# Varying a minibinder against a CheW-like protein

The target is a CheW-like domain-containing protein from Desulfofervidus auxilii.

Target sequence: MEEKQHFEETLLKEALSLRKGKIEEEKKTITEMIYFRLGKEYYAIRLKEAREISSRLPVYPVPGTESHILGVTNIRGEIIPVIDLKLRLDLGKTDLNESFYIIVIKAFEEPLAMAVDVVEDIVEVSEILPCDKGLLKGKIQIKEKVIGILDLKRVFYPDEE

Starting binder: NSRRQRIRLEFFVAQLAFFFAISPEISEELRQRLLDLKERFAETGDPAALKEGRRLMSDYLNQ

All structures and binding effects described here are computed predictions, not measurements.

## 1. Phe18Tyr

Phe18Tyr is predicted to bind the target better than the starting design. Phe18, in the binder's first helix, lies against target Tyr60, Val72 and Ile79. Tyrosine keeps these contacts and adds a hydrogen bond to target Asn74, so its hydroxyl probably suits the polar edge of this hydrophobic patch. Binder Met57 also gains contact with Ile79. This variant becomes the template, the best design so far, on which further substitutions are made.

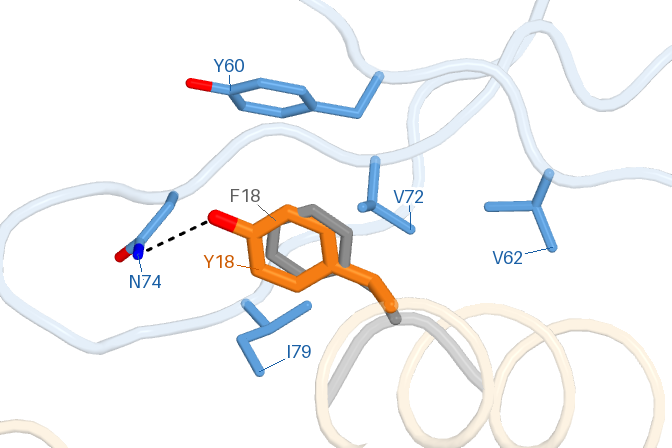
Phe18Tyr with target Tyr60, Val72, Asn74 and Ile79; the old side chain is gray, the new one orange and the target's residues blue. Only one of the repeated predictions is pictured each time, with dashes for its possible hydrogen bonds; the description keeps to bonds found in a majority of the models.

## 2. Phe11Gly

For Phe11Gly, the model expects binding to fall sharply. Phe11, also in helix 1, nestles among target Ile69, Pro81, Ile83, Leu112 and Tyr157. Glycine only grazes the first two, and binder Ile7 loses contact with Tyr157. Removing the ring presumably leaves a hydrophobic pocket empty, and glycine may also weaken the helix. Phe11 stays.

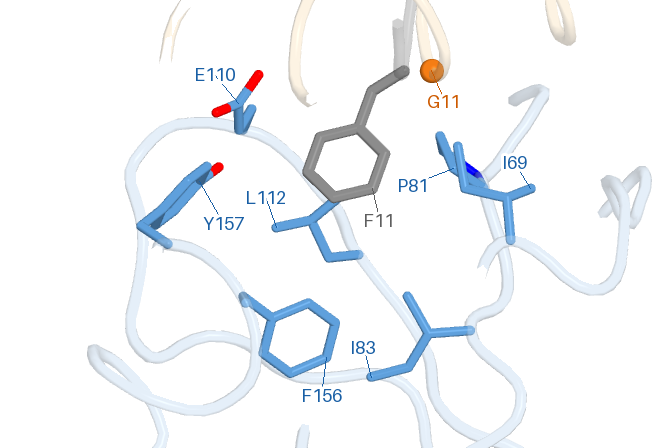
Phe11Gly with target Ile69, Pro81, Ile83, Leu112 and Tyr157.

## 3. Ile7Asn

Ile7Asn helps predicted binding. In helix 1, Ile7 rests on target Tyr157 and Pro158, whereas asparagine touches only Tyr157. A polar side chain may be more comfortable near the target's acidic tail, but the contacts do not explain the gain. Asn7 joins the template.

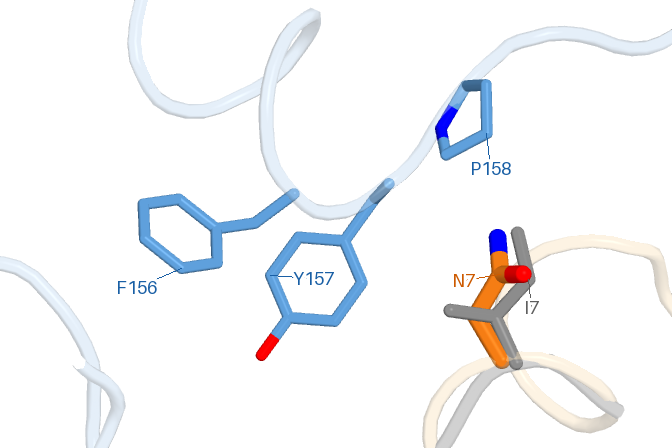
Ile7Asn with target Phe156, Tyr157 and Pro158.

## 4. Arg3Asn

From what the model says, Arg3Asn likely has little effect on binding. Near the start of helix 1, Arg3 touches target Glu161, while asparagine touches Asp159 instead. A positive charge seems dispensable here despite the acidic neighbors. The template keeps Arg3.

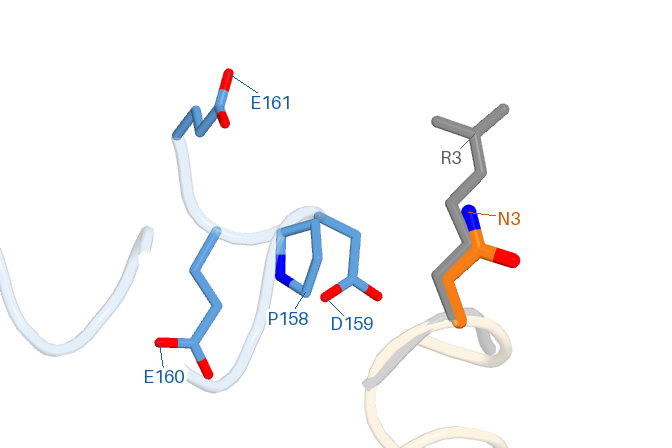
Arg3Asn with target Asp159, Glu160 and Glu161.

## 5. Asn62Asp

Modelling Asn62Asp suggests poorer binding. Asn62, at the end of the binder's third helix, hydrogen-bonds to the backbone of target Arg76, but aspartate makes no lasting contact. Asparagine's amide can donate a hydrogen bond and aspartate's carboxylate cannot, which may account for the loss. Asn62 is retained.

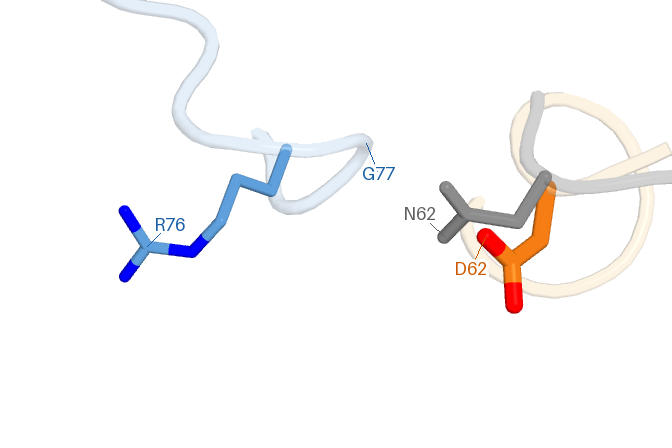
Asn62Asp with target Arg76 and Gly77.

## 6. Tyr18Lys

Tyr18Lys is expected to make the binder far inferior to the template. Lysine still reaches target Tyr60, Val72 and Ile79 but misses Asn74, and binder Met57 loses Ile79. A flexible, charged chain is probably a poor replacement for a broad ring on this largely nonpolar surface. Tyr18 remains.

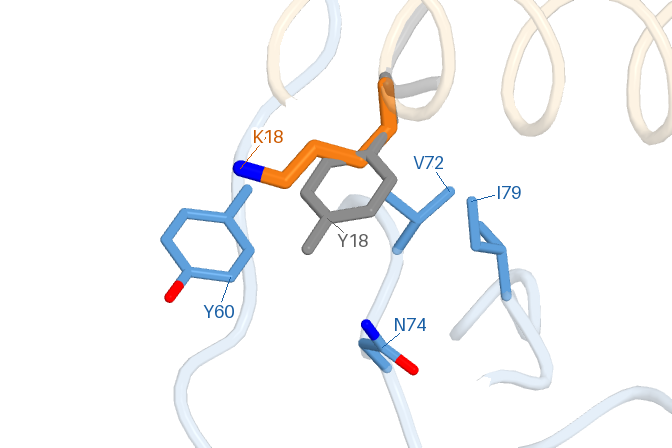
Tyr18Lys with target Tyr60, Val72, Asn74 and Ile79.

## 7. Arg4Phe/Asn7Asp/Glu10Gln/Tyr18Met

For Arg4Phe/Asn7Asp/Glu10Gln/Tyr18Met, all in helix 1, the model expects a steep drop in binding. Arg4 lies against target Tyr157, whereas phenylalanine merely brushes Glu160. Asp7 keeps Tyr157, adds Pro158 and hydrogen-bonds to the backbone of target Asp159, but brings two negative charges together. Gln10 keeps its contact with target Glu66 while removing a similar pairing of charges. Met18 trades target Asn74 for Thr73.

Elsewhere, binder Arg6 gains a salt bridge to Asp159 and binder Met57 loses Ile79. Losing the ring at position 18 is a plausible cause of the drop, but these substitutions cannot be judged separately. None is kept.

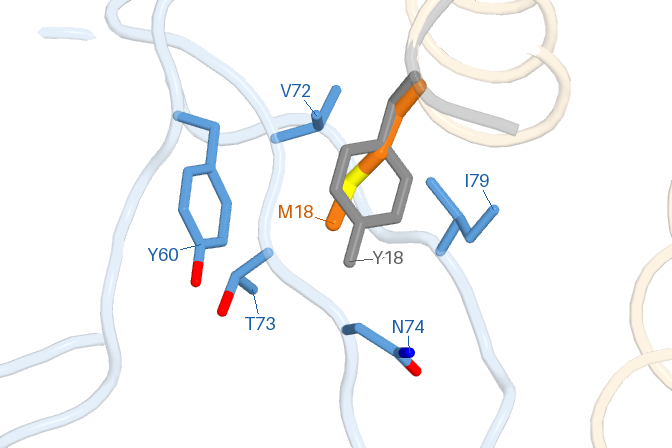
Tyr18Met with target Tyr60, Val72, Thr73, Asn74 and Ile79.

## 8. Ile22Val

Ile22Val is neutral for predicted binding. Binder Ile22, in helix 1, only skims target Asn74, and the shorter valine has no consistent partner. So marginal a contact apparently contributes little. The template is unchanged.

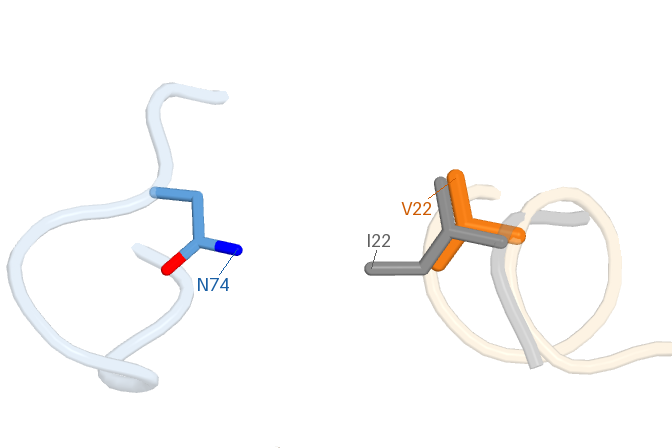
Ile22Val with target Asn74.

## 9. Asn62Tyr

According to the model, Asn62Tyr likely diminishes binding. Tyrosine leans against target Arg76 but lacks asparagine's hydrogen bond to that residue's backbone. As with aspartate, the loss suggests that this particular bond matters, and added bulk does not appear to replace it. Asn62 stays.

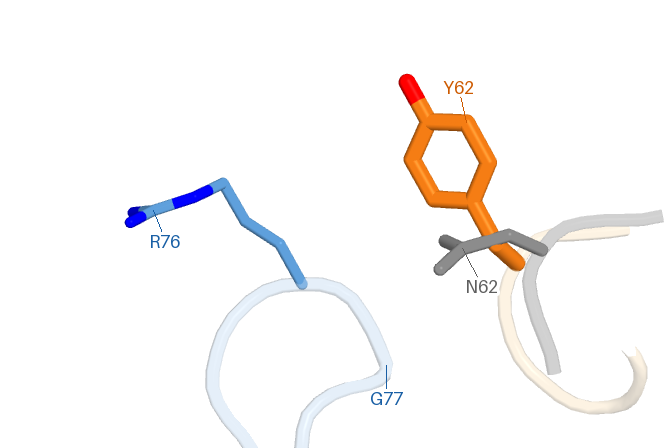
Asn62Tyr with target Arg76 and Gly77.

## 10. Tyr18Ser

Modelling Tyr18Ser points to much poorer binding. The variant cannot be placed reliably on the target, so its contacts are unknown. Serine has a hydroxyl but is presumably too small to cover target Tyr60, Val72, Asn74 and Ile79 as tyrosine does. The template keeps Tyr18.

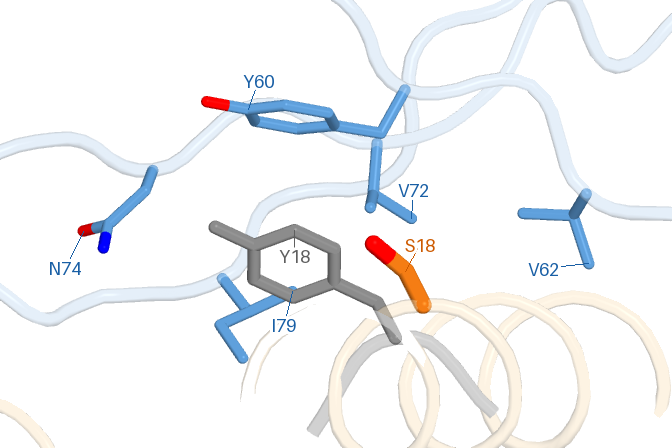
Tyr18Ser with target Tyr60, Val72, Asn74 and Ile79.

## 11. Phe11Ile

Phe11Ile is predicted to leave the binder well below the template in binding. Isoleucine retains target Pro81 but loses Ile69, Ile83, Leu112 and Tyr157, and binder Gln15 slips off Pro81. Together with the glycine result, this suggests that the pocket needs the reach and flat shape of a ring as well as hydrophobicity. The substitution is dropped.

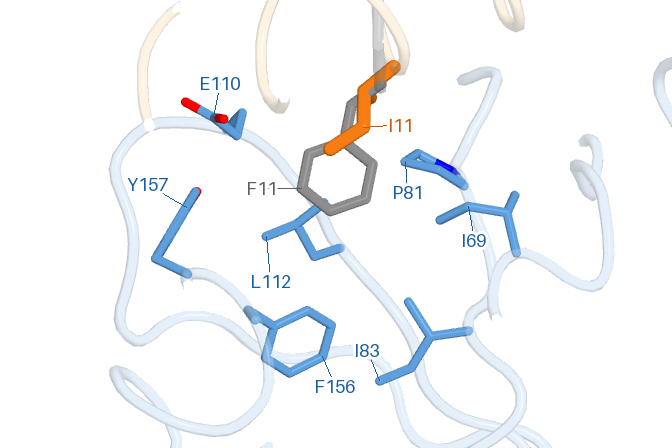
Phe11Ile with target Ile69, Pro81, Ile83, Leu112 and Tyr157.

## 12. Arg8Phe

For Arg8Phe, the model expects binding to fall a long way. Arg8, in helix 1, touches target Glu110 and Tyr157 and forms a salt bridge with the glutamate. Phenylalanine touches both but offers the carboxylate no polar partner, a likely reason for the loss. Binder Arg4 also loses Tyr157. The template keeps Arg8.

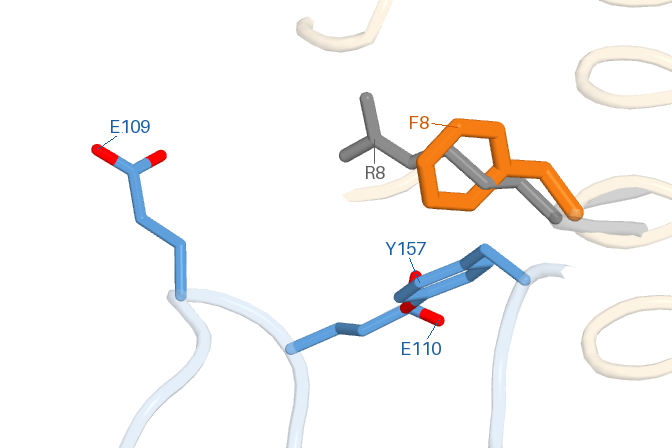
Arg8Phe with target Glu109, Glu110 and Tyr157.

## 13. Leu61Met

Leu61Met hinders predicted binding. Leu61, in helix 3, sits against target Gly77 and Ile79, while methionine keeps only Gly77. Binder Asn7 gains a hydrogen bond to the backbone of target Pro158, which apparently does not compensate. Leucine's branched tip may fit Ile79 better, and Leu61 remains.

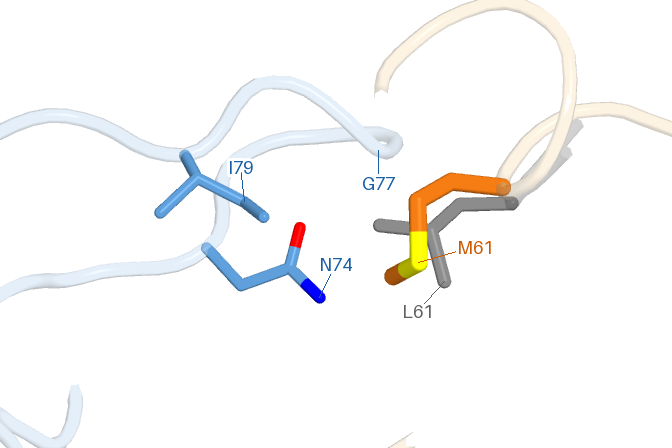
Leu61Met with target Asn74, Gly77 and Ile79.

## 14. Arg6Ala/Gln15Lys/Ala17Phe/Met57Ile

The model indicates that Arg6Ala/Gln15Lys/Ala17Phe/Met57Ile likely diminishes binding greatly. It finds no dependable arrangement for the complex, so only the old contacts can guide us. In helix 1, Arg6 has no steady partner, Ala17 grazes target Val62, and Gln15 touches target Ile79 and Pro81 while hydrogen-bonding to the Ile79 backbone. Met57, in helix 3, also rests on Ile79.

Lysine could disrupt that hydrogen bond, phenylalanine could crowd Val62, and isoleucine could fall short of Ile79. None of these possibilities is tested alone, and all four substitutions are discarded.

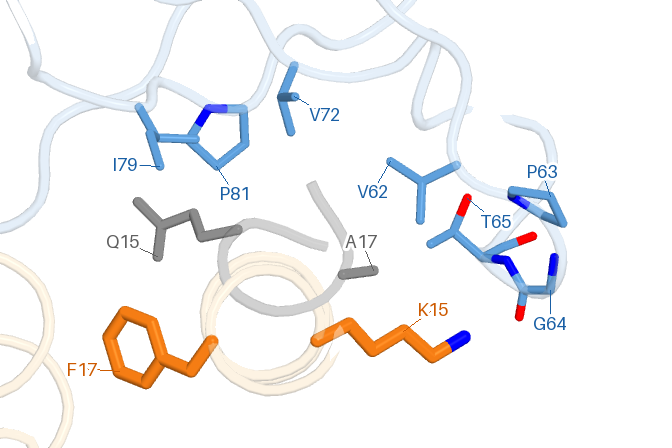
Gln15Lys and Ala17Phe, laid onto the earlier design's pose, with target Val62, Ile79 and Pro81.

## 15. Phe11Tyr

Modelling Phe11Tyr suggests better binding. Tyrosine preserves the ring's contacts with target Ile69, Pro81, Ile83, Leu112 and Tyr157, and it also reaches Phe156 and hydrogen-bonds to its backbone. Unlike glycine or isoleucine, it appears to fill the pocket, with its hydroxyl finding a polar partner there. Tyr11 enters the template.

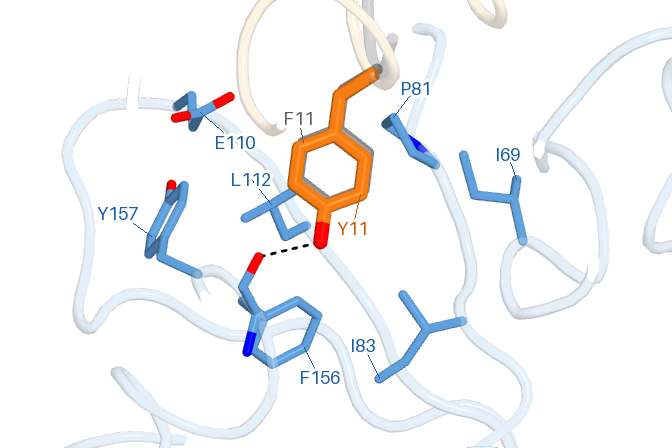
Phe11Tyr with target Ile69, Pro81, Ile83, Leu112, Phe156 and Tyr157.

## 16. Ser58Thr

In predicted binding, Ser58Thr puts the binder on par with the template. Ser58, in helix 3, makes only glancing contact with target Gly77. Threonine sits against it and hydrogen-bonds to its backbone, yet brings no clear gain, a reminder that an added contact need not improve a design. Ser58 stays.

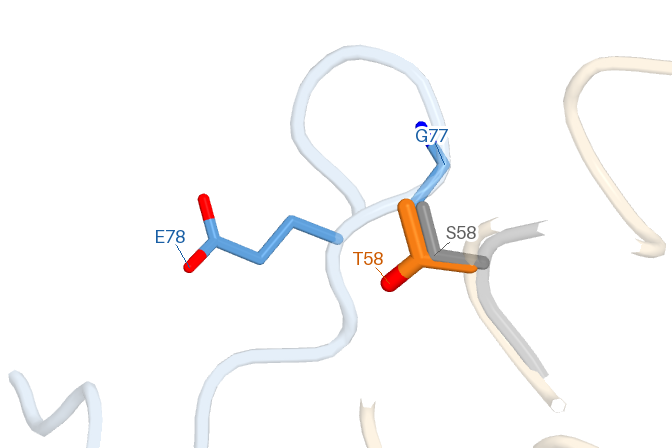
Ser58Thr with target Gly77 and Glu78.

## 17. Arg8His/Ala17Gly/Ile22Val/Pro47Lys

For Arg8His/Ala17Gly/Ile22Val/Pro47Lys, the model expects binding to rise. His8 keeps target Tyr157 and replaces arginine's salt bridge to Glu110 with hydrogen bonds to Glu110 and Glu160. Gly17, like alanine, only brushes target Val62, and Val22 gives up a faint contact with Asn74. In helix 3, Pro47 has no steady partner, while lysine just reaches target Glu160. Binder Arg6 now touches target Asp159, and binder Glu10 comes close to that like charge.

Histidine offers the polar contacts that phenylalanine could not, making it a plausible contributor, but the gain belongs to the set. Only Ile22Val has been tried alone, with no clear effect. All four are carried forward.

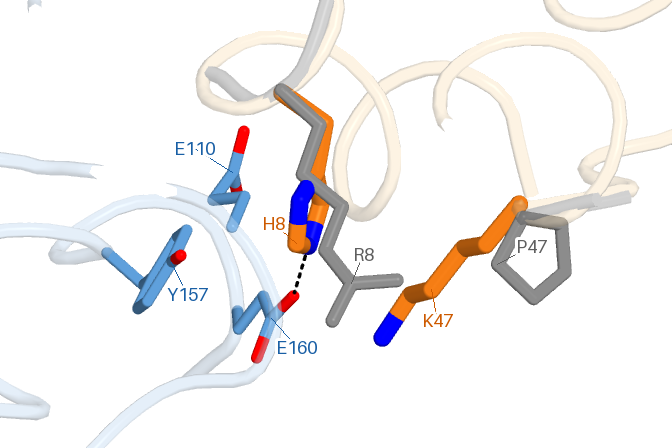
Arg8His and Pro47Lys with target Glu110, Tyr157 and Glu160.

## The resulting design

Variant 17 is the best overall. It carries Ile7Asn/Arg8His/Phe11Tyr/Ala17Gly/Phe18Tyr/Ile22Val/Pro47Lys and is predicted to bind far better than the starting design, with a confidently modelled interface.

Final binder: NSRRQRNHLEYFVAQLGYFFAVSPEISEELRQRLLDLKERFAETGDKAALKEGRRLMSDYLNQ

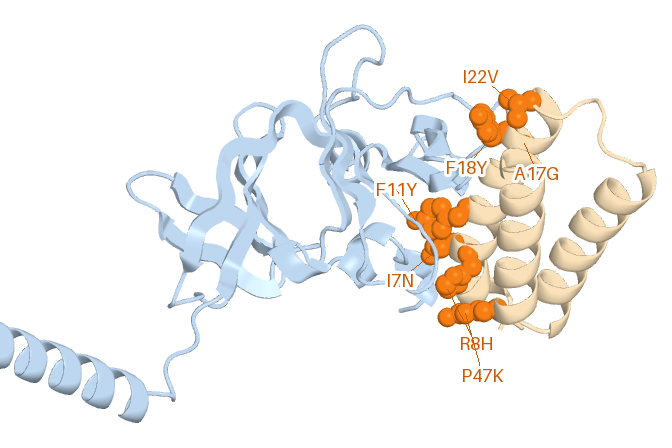
The whole final complex, with the target pale blue, the binder pale orange and the side chains that differ from the start as orange spheres.

## What this target wants from a binder

The predictions favor two aromatic anchors on helix 1, with tyrosine the best residue tried at each. Binder position 11 fills the pocket of target Ile69, Pro81, Ile83, Leu112 and Tyr157 and hydrogen-bonds to the Phe156 backbone. Position 18 covers target Tyr60, Val72 and Ile79 and reaches Asn74. Every variant lacking a ring at either position fares far worse.

Near the target's acidic residues, the predictions favor polar side chains at binder positions 7 and 8. Asn7 hydrogen-bonds to target Asp159 in the final model. Position 8 appears to need a partner for target Glu110, which arginine or histidine provides and phenylalanine does not.

On helix 3, they favor Leu61 against target Gly77 and Ile79, and Asn62 for its bond to the Arg76 backbone. Methionine at 61 and aspartate or tyrosine at 62 are best avoided. Binder Gln15, Phe19 and Met57 also contact Ile79, though none is tested alone, while positions 3, 22 and 58 tolerate the substitutions tried with little predicted effect.